A binder for this site on the YCII-related domain-containing protein from Pseudomonadota faces a mixed chemical surface. The end of a helix, neighbouring loops and strands, and the chain's N-terminus place nonpolar side chains among charged groups and exposed backbone, so covering the one means accommodating the others.

The target sequence: MQQYALVAYDYTDDGALDRRLACREAHLEGIRELVRLGNFISGGAIVDDEGKMIGSNVHCQFDNRSELDAWLERDPYVTQKVWEHIEIRTVKLVDLGA

The starting design, an 88-residue helical minibinder: FIEELIESFYGDKSLQTKEEFQRAIESIFSQLLERAKTEKLKQIARIYLNIIRRIIRYNASEGAPRDEIAEIIYKRLLSTRNDLEANN

Here is the predicted structure of the unmutated complex.
Amino acid sequence: MQQYALVAYDYTDDGALDRRLACREAHLEGIRELVRLGNFISGGAIVDDEGKMIGSNVHCQFDNRSELDAWLERDPYVTQKVWEHIEIRTVKLVDLGA
Amino acid sequence: FIEELIESFYGDKSLQTKEEFQRAIESIFSQLLERAKTEKLKQIARIYLNIIRRIIRYNASEGAPRDEIAEIIYKRLLSTRNDLEANN
Repeated sequence: MQQYALVAYDYTDDGALDRRLACREAHLEGIRELVRLGNFISGGAIVDDEGKMIGSNVHCQFDNRSELDAWLERDPYVTQKVWEHIEIRTVKLVDLGA
Repeated sequence: FIEELIESFYGDKSLQTKEEFQRAIESIFSQLLERAKTEKLKQIARIYLNIIRRIIRYNASEGAPRDEIAEIIYKRLLSTRNDLEANN
């Protein structure tokens, strides 16, 4: 499988954080599906200096980029306009064993 | 060689428990590591072993039916084959 680093930043309008919070449960269900299938490596929120959530970072792995894109197209943070900007990079993560 | 291991795994419908799946997977990857001719091929095998260990732990703890666990493992074994072949 190919490994990807995804860095996303949220919309900054007044309603953006409310949308993130409203979608969070559904987003986490999508992440648990990735865990079930072996596609999830690690991830969490990007926070500012005060701890406010302003984005997300995800390390994931898929057989190809099309599988990643298909997941993104269905993810509530994409479909409900939580993530405004998404950067995706191909990576080779270090395997330190256990 | 790896095709035969994958087919034997998928055809063994007697595998039911987390421990049975773990033993089957450890056996497959022990044989893959033993036959790997390069350190690159060994690294690929170790990566997939870890992925499949996580799949077994997560899905067994969630109470997934054995057929669902077997299907997910099968898909990842096919990914293992494809990556080993691409790097041979």

Every structure here, and every gain, loss or tie, was computed rather than measured.

From binder helix 3, Tyr48 and Ile51 lay against target Met1, while Ile55, Tyr58 and Asn59 covered target Val35 to Gly38. Binder helix 4 contributed Ile72, Arg76, Ser79 and Asp83. This design began as the current lead.

The first step, p.Leu49Arg with p.Arg76Gln, produced much looser predicted binding than the current lead. Binder Leu49 had no persistent contact, but Arg76 had rested on target Met1, hydrogen-bonded to the Leu37 backbone and formed a salt bridge with Asp63. Glutamine lacks that reach and charge, a plausible cause, though the variant could not be placed reliably and neither substitution was isolated.

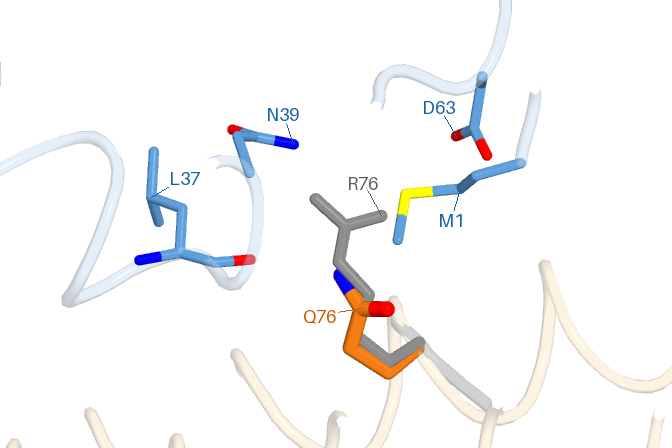
Binder p.Arg76Gln is overlaid on the earlier pose, with the old side chain gray, the new one orange, and target Met1, Leu37, Asn39 and Asp63 blue. Throughout, dashed lines are the polar contacts of just the one model drawn; some don't hold up in repeat predictions, and the text doesn't count them.

In silico, p.Arg76Asn with p.Ser79Ala lowered affinity sharply. Both original residues had engaged target Asp63, the serine through a hydrogen bond. Removing charge and hydroxyl together may have left that carboxylate without a partner, but no dependable complex emerged to show it.

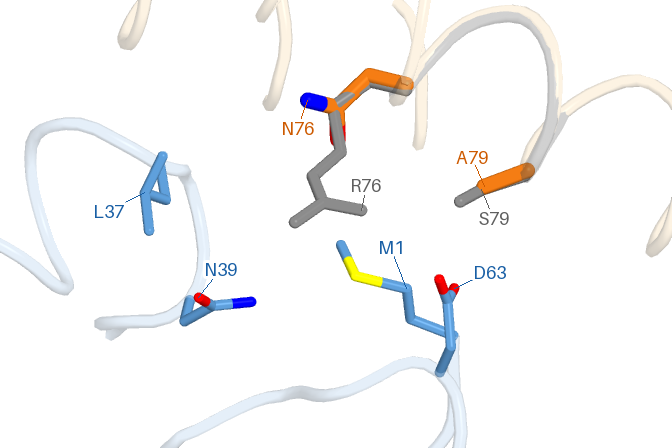
Binder p.Arg76Asn and p.Ser79Ala are overlaid on the earlier pose near target Met1, Leu37 and Asp63.

When p.Ser30Glu was introduced into the current lead, predicted binding held steady. Neither side chain at this helix 2 position kept contact with the target, and the substitution was not retained.

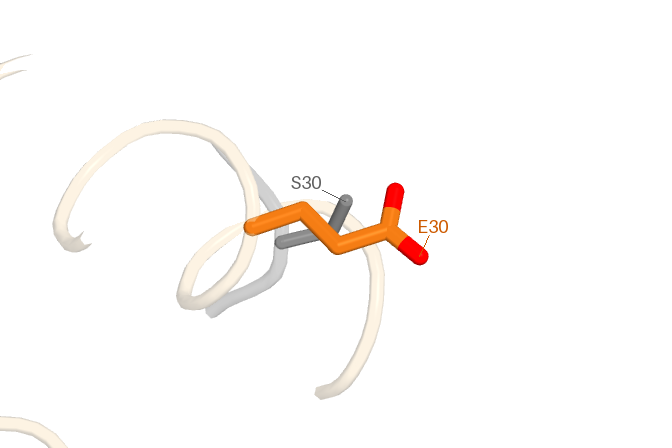
Binder p.Ser30Glu is shown with no target residue close enough to draw.

As for p.Ile72His with p.Ser79Glu, the variant was predicted to bind far more loosely. Binder Ile72 had nestled against target Arg36 and Leu37. Histidine is more polar, and glutamate at binder position 79 would bring a like charge toward target Asp63. Either could explain why the binder's placement became uncertain.

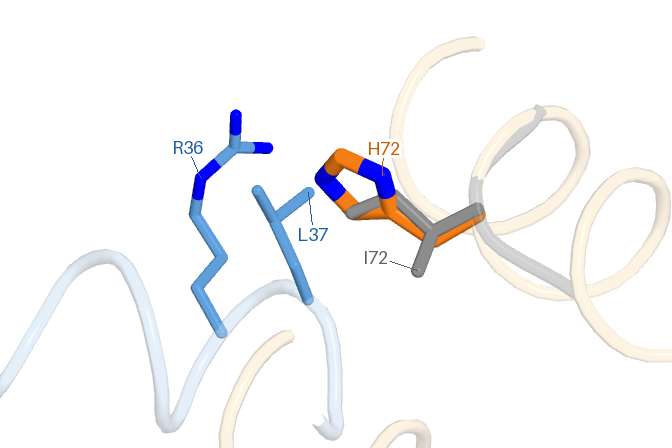
Binder p.Ile72His is overlaid on the earlier pose beside target Arg36 and Leu37.

Compared with the current lead, p.Asn50Thr produced roughly equivalent computed binding. Asparagine and threonine alike only grazed target Asp95 from helix 3, so there was apparently little to gain or lose. The starting design stayed.

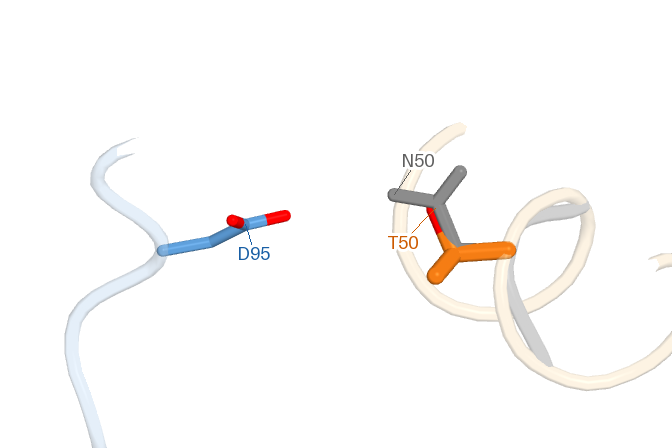
Binder p.Asn50Thr is shown with target Asp95.

The substitution p.Asp83Tyr was expected to lower affinity greatly. Binder Asp83 had hydrogen-bonded to the backbone of target Met1. A compact carboxylate suits a chain's amino end, and a bulky, neutral ring probably could not stand in for it. The variant found no convincing orientation.

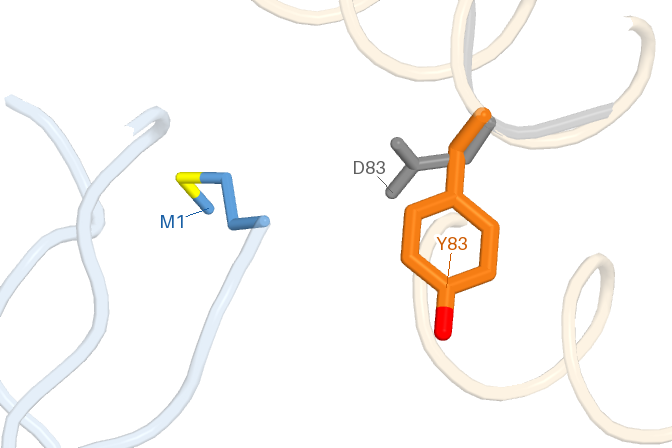
Binder p.Asp83Tyr is overlaid on the earlier pose beside target Met1.

When p.Tyr58Gln and p.Asn59Asp went in together, modelled binding declined steeply. Binder Tyr58 had lain across target Val35 and Arg36, while binder Asn59 touched that arginine and hydrogen-bonded to its backbone. Glutamine offers no aromatic face, and aspartate cannot donate a hydrogen bond as an amide does. Both losses may have mattered; the resulting geometry was too uncertain to interpret.

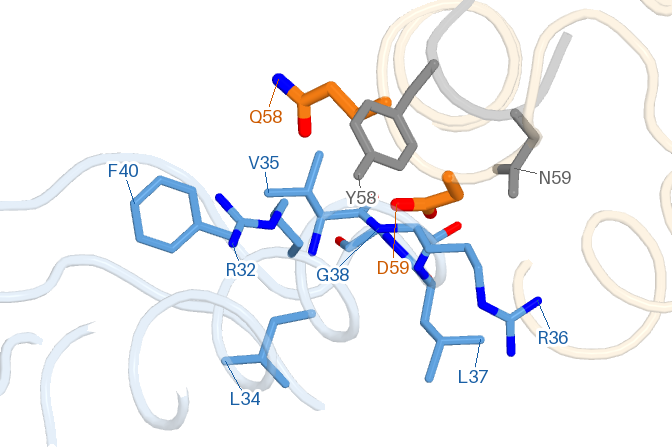
Binder p.Tyr58Gln and p.Asn59Asp are overlaid on the earlier pose near target Val35, Arg36 and Leu37.

With p.Glu68Gly and p.Lys75Tyr, the binder was predicted to hold the target much more loosely. These helix 4 residues had merely brushed target Arg36 and Glu67, respectively, so the contacts did not explain the size of the loss or the poorly defined complex. Glycine may have destabilized the helix.

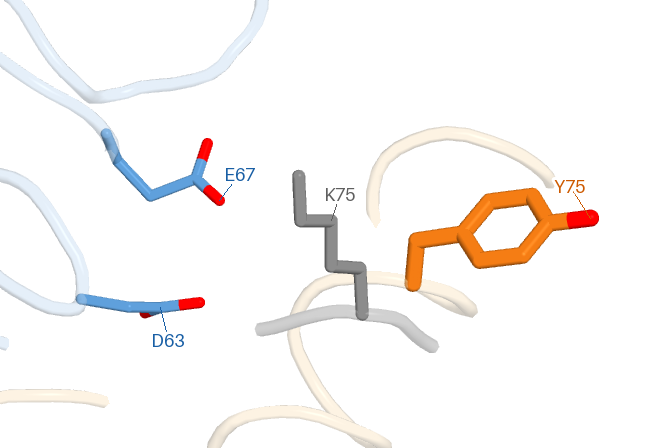
Binder p.Lys75Tyr is shown with target Asp63 and Glu67.

The pair p.Tyr48Val and p.Tyr58Ile gave far looser computed binding than the current lead. Binder Tyr48 had both covered target Met1 and hydrogen-bonded to its backbone, and binder Tyr58 had covered target Val35 and Arg36. Shorter, branched side chains presumably could not span those distances, and no credible binding mode remained.

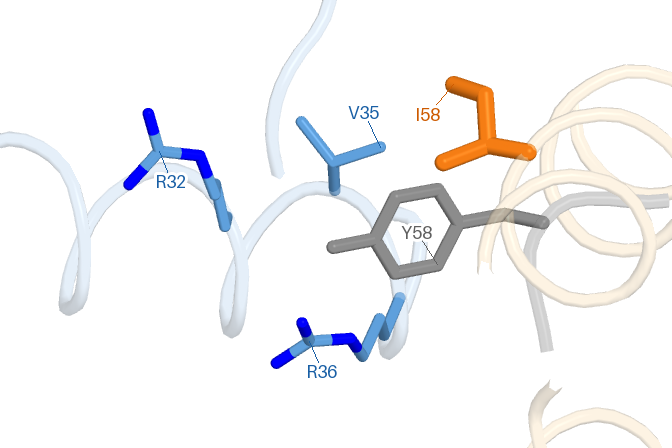
Binder p.Tyr58Ile is shown with target Arg32, Val35 and Arg36.

In silico, p.Ser30Glu with p.Ile51Met raised affinity greatly, and both were carried into the new current lead. Binder Met51 kept the isoleucine's contacts with target Met1 and Gln61 and also reached Gly38. Binder Ile47 now leaned on target Met1, while binder Arg76 left it and binder Ser79 lost its bond to target Asp63. Since binder Glu30 still made no lasting contact and had been neutral alone, the likelier contributor was methionine, whose long, flexible chain could follow the surface around the glycine.

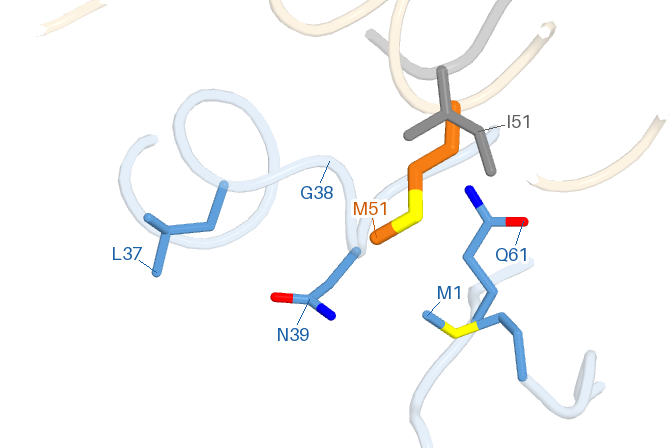
Binder p.Ile51Met is shown with target Met1, Gly38 and Gln61.

When p.Arg54Tyr and p.Arg57Ser were introduced into helix 3 of that design, predicted binding fell heavily. Binder Arg54 had lain against target Ile41 and hydrogen-bonded to its backbone, whereas binder Arg57 had no stable partner. Suspicion therefore fell on position 54, though this step changed both and yielded no trustworthy complex.

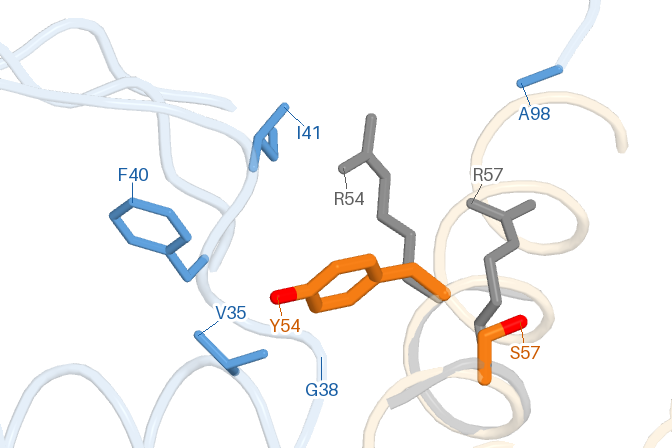
Binder p.Arg54Tyr and p.Arg57Ser are overlaid on the earlier pose near target Gly38, Phe40 and Ile41.

As for p.Ile55Thr, it left the binder far looser on the target in the calculation. The isoleucine had sat over target Leu37 and Gly38. Threonine keeps the branching but is smaller and carries a hydroxyl, and the loss of a well-defined placement suggested that this spot needed nonpolar bulk.

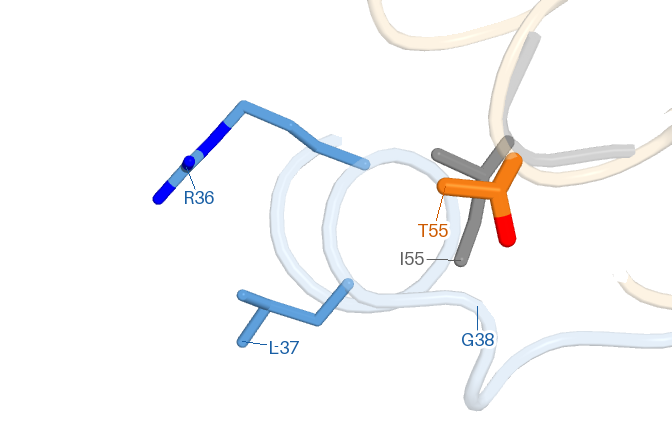
Binder p.Ile55Thr is shown with target Arg36, Leu37 and Gly38.

On its own, p.Tyr58Gln produced much looser predicted binding than the current lead. Taking the ring away from target Val35 and Arg36 was enough to unsettle the modelled complex. With the earlier isoleucine variant, this suggested that a broad, flat face suited the valine and the arginine's hydrocarbon stem.

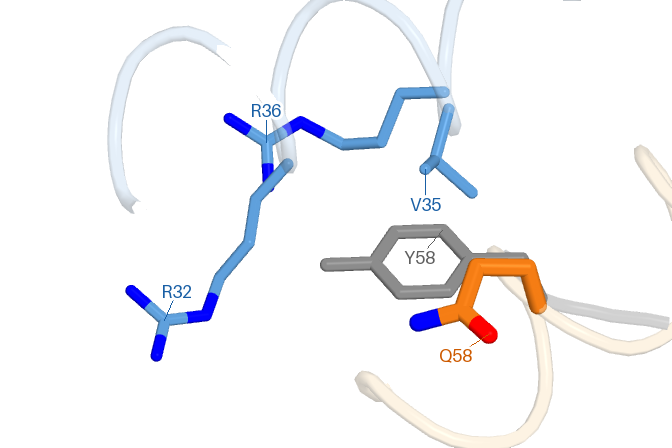
Binder p.Tyr58Gln is shown with target Arg32, Val35 and Arg36.

Together, p.Glu68Met and p.Ile72Leu were expected to lower affinity. In the current lead, binder Glu68 formed a salt bridge with target Arg36, and methionine made no lasting contact in its place. Binder Leu72 only skimmed target Arg36 and Leu37, where isoleucine had fitted closely. Charge pairing and shape both suffered, in shares that could not be separated.

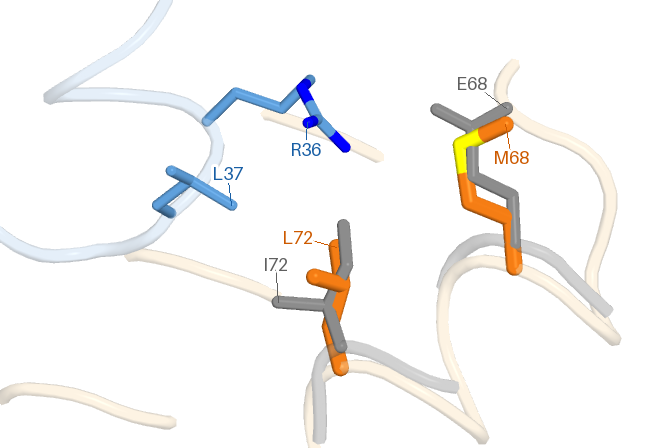
Binder p.Ile72Leu and p.Glu68Met are shown with target Arg36 and Leu37.

When p.Ile47Val was introduced, computed binding declined. From helix 3, isoleucine had reached target Met1 and Gln3; valine, one carbon smaller, only grazed target Asp95. Binder Met51 lost target Gly38, and binder Arg54 lost its backbone bond to target Ile41. Binder Arg76 returned to target Met1 and, along with binder Ser79, to target Asp63, apparently without making up the difference.

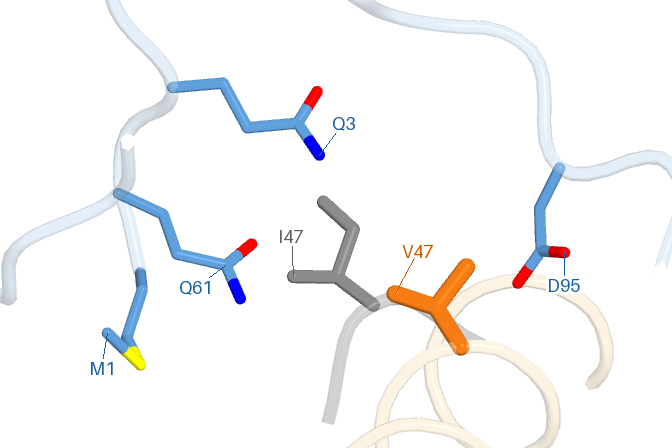
Binder p.Ile47Val is shown with target Met1, Gln3, Gln61 and Asp95.

With p.Arg54Ala alone, the binder was predicted to bind far more loosely. A methyl group can supply neither arginine's long contact with target Ile41 nor its hydrogen bond to that backbone, and the variant had no reliable placement. This supported the earlier suspicion about binder position 54.

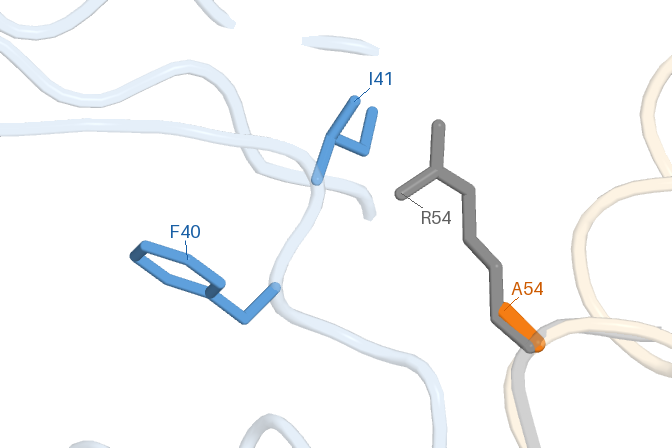
Binder p.Arg54Ala is overlaid on the earlier pose beside target Phe40 and Ile41.

Tried again on the current lead, p.Asn50Thr produced tighter predicted binding and was kept. In this background both asparagine and threonine hydrogen-bonded to target Asp95, so the contacts alone did not explain the gain. Perhaps the less flexible threonine made that bond at lower cost, which would have counted for little in the starting design, where the position hardly reached the aspartate.

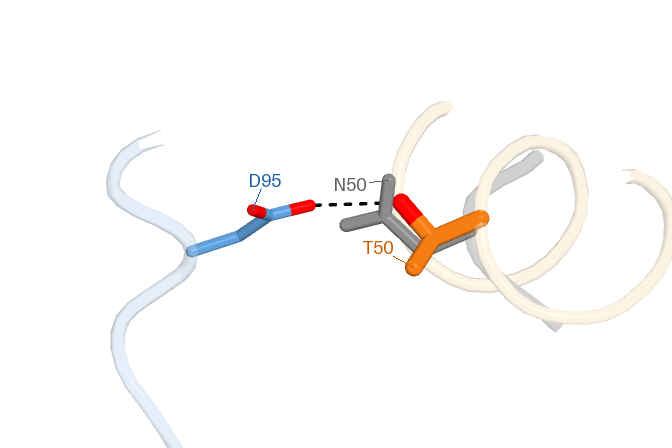
Binder p.Asn50Thr is shown with target Asp95.

In silico, p.Met51Ser lowered affinity severely, and it was discarded. Serine hydrogen-bonded to target Gln61, and binder Arg76 regained target Met1, but the methionine's packing against target Met1 and Gly38 was gone. A small polar group seemed a poor exchange for that nonpolar cover.

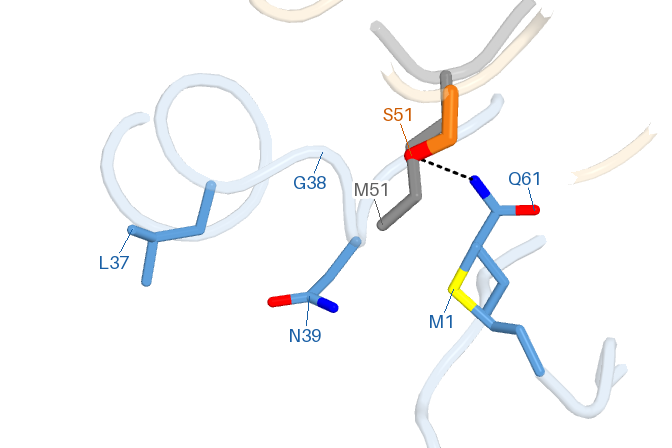
Binder p.Met51Ser is shown with target Met1, Gly38 and Gln61.

The best design overall carried p.Ser30Glu, p.Asn50Thr and p.Ile51Met. It was predicted to bind far better than the start, with a confidently modelled interface.

Its sequence: FIEELIESFYGDKSLQTKEEFQRAIESIFEQLLERAKTEKLKQIARIYLTMIRRIIRYNASEGAPRDEIAEIIYKRLLSTRNDLEANN

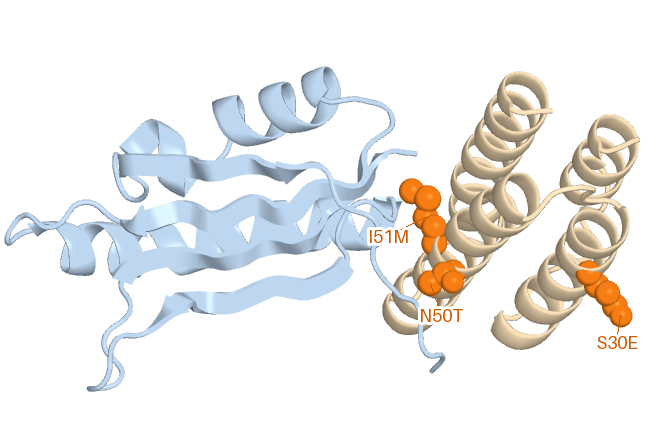
The whole final complex is shown with the target pale blue, the binder pale orange, and the side chains that differ from the start as orange spheres.

The predictions favored close nonpolar cover of the target's N-terminus and its Val35 to Gly38 segment. On the binder, that meant isoleucine at 47 and a long, flexible methionine at 51 against target Met1, isoleucine at 55 over target Leu37 and Gly38, and tyrosine at 58 across target Val35 and Arg36. Around this core they favored well-placed polar groups: binder Arg54 and Asp83 for the backbone of target Ile41 and Met1, respectively, and binder Thr50 for target Asp95 once it was within reach. Binder Tyr48, Asn59, Glu68, Ile72 and Arg76 also looked worth keeping, though each was changed only alongside another residue.

The predictions disfavored shrinking the core side chains or making them polar, and replacing the residues that bonded to target backbone. Contact with target Asp63 appeared dispensable, since the best design did without it.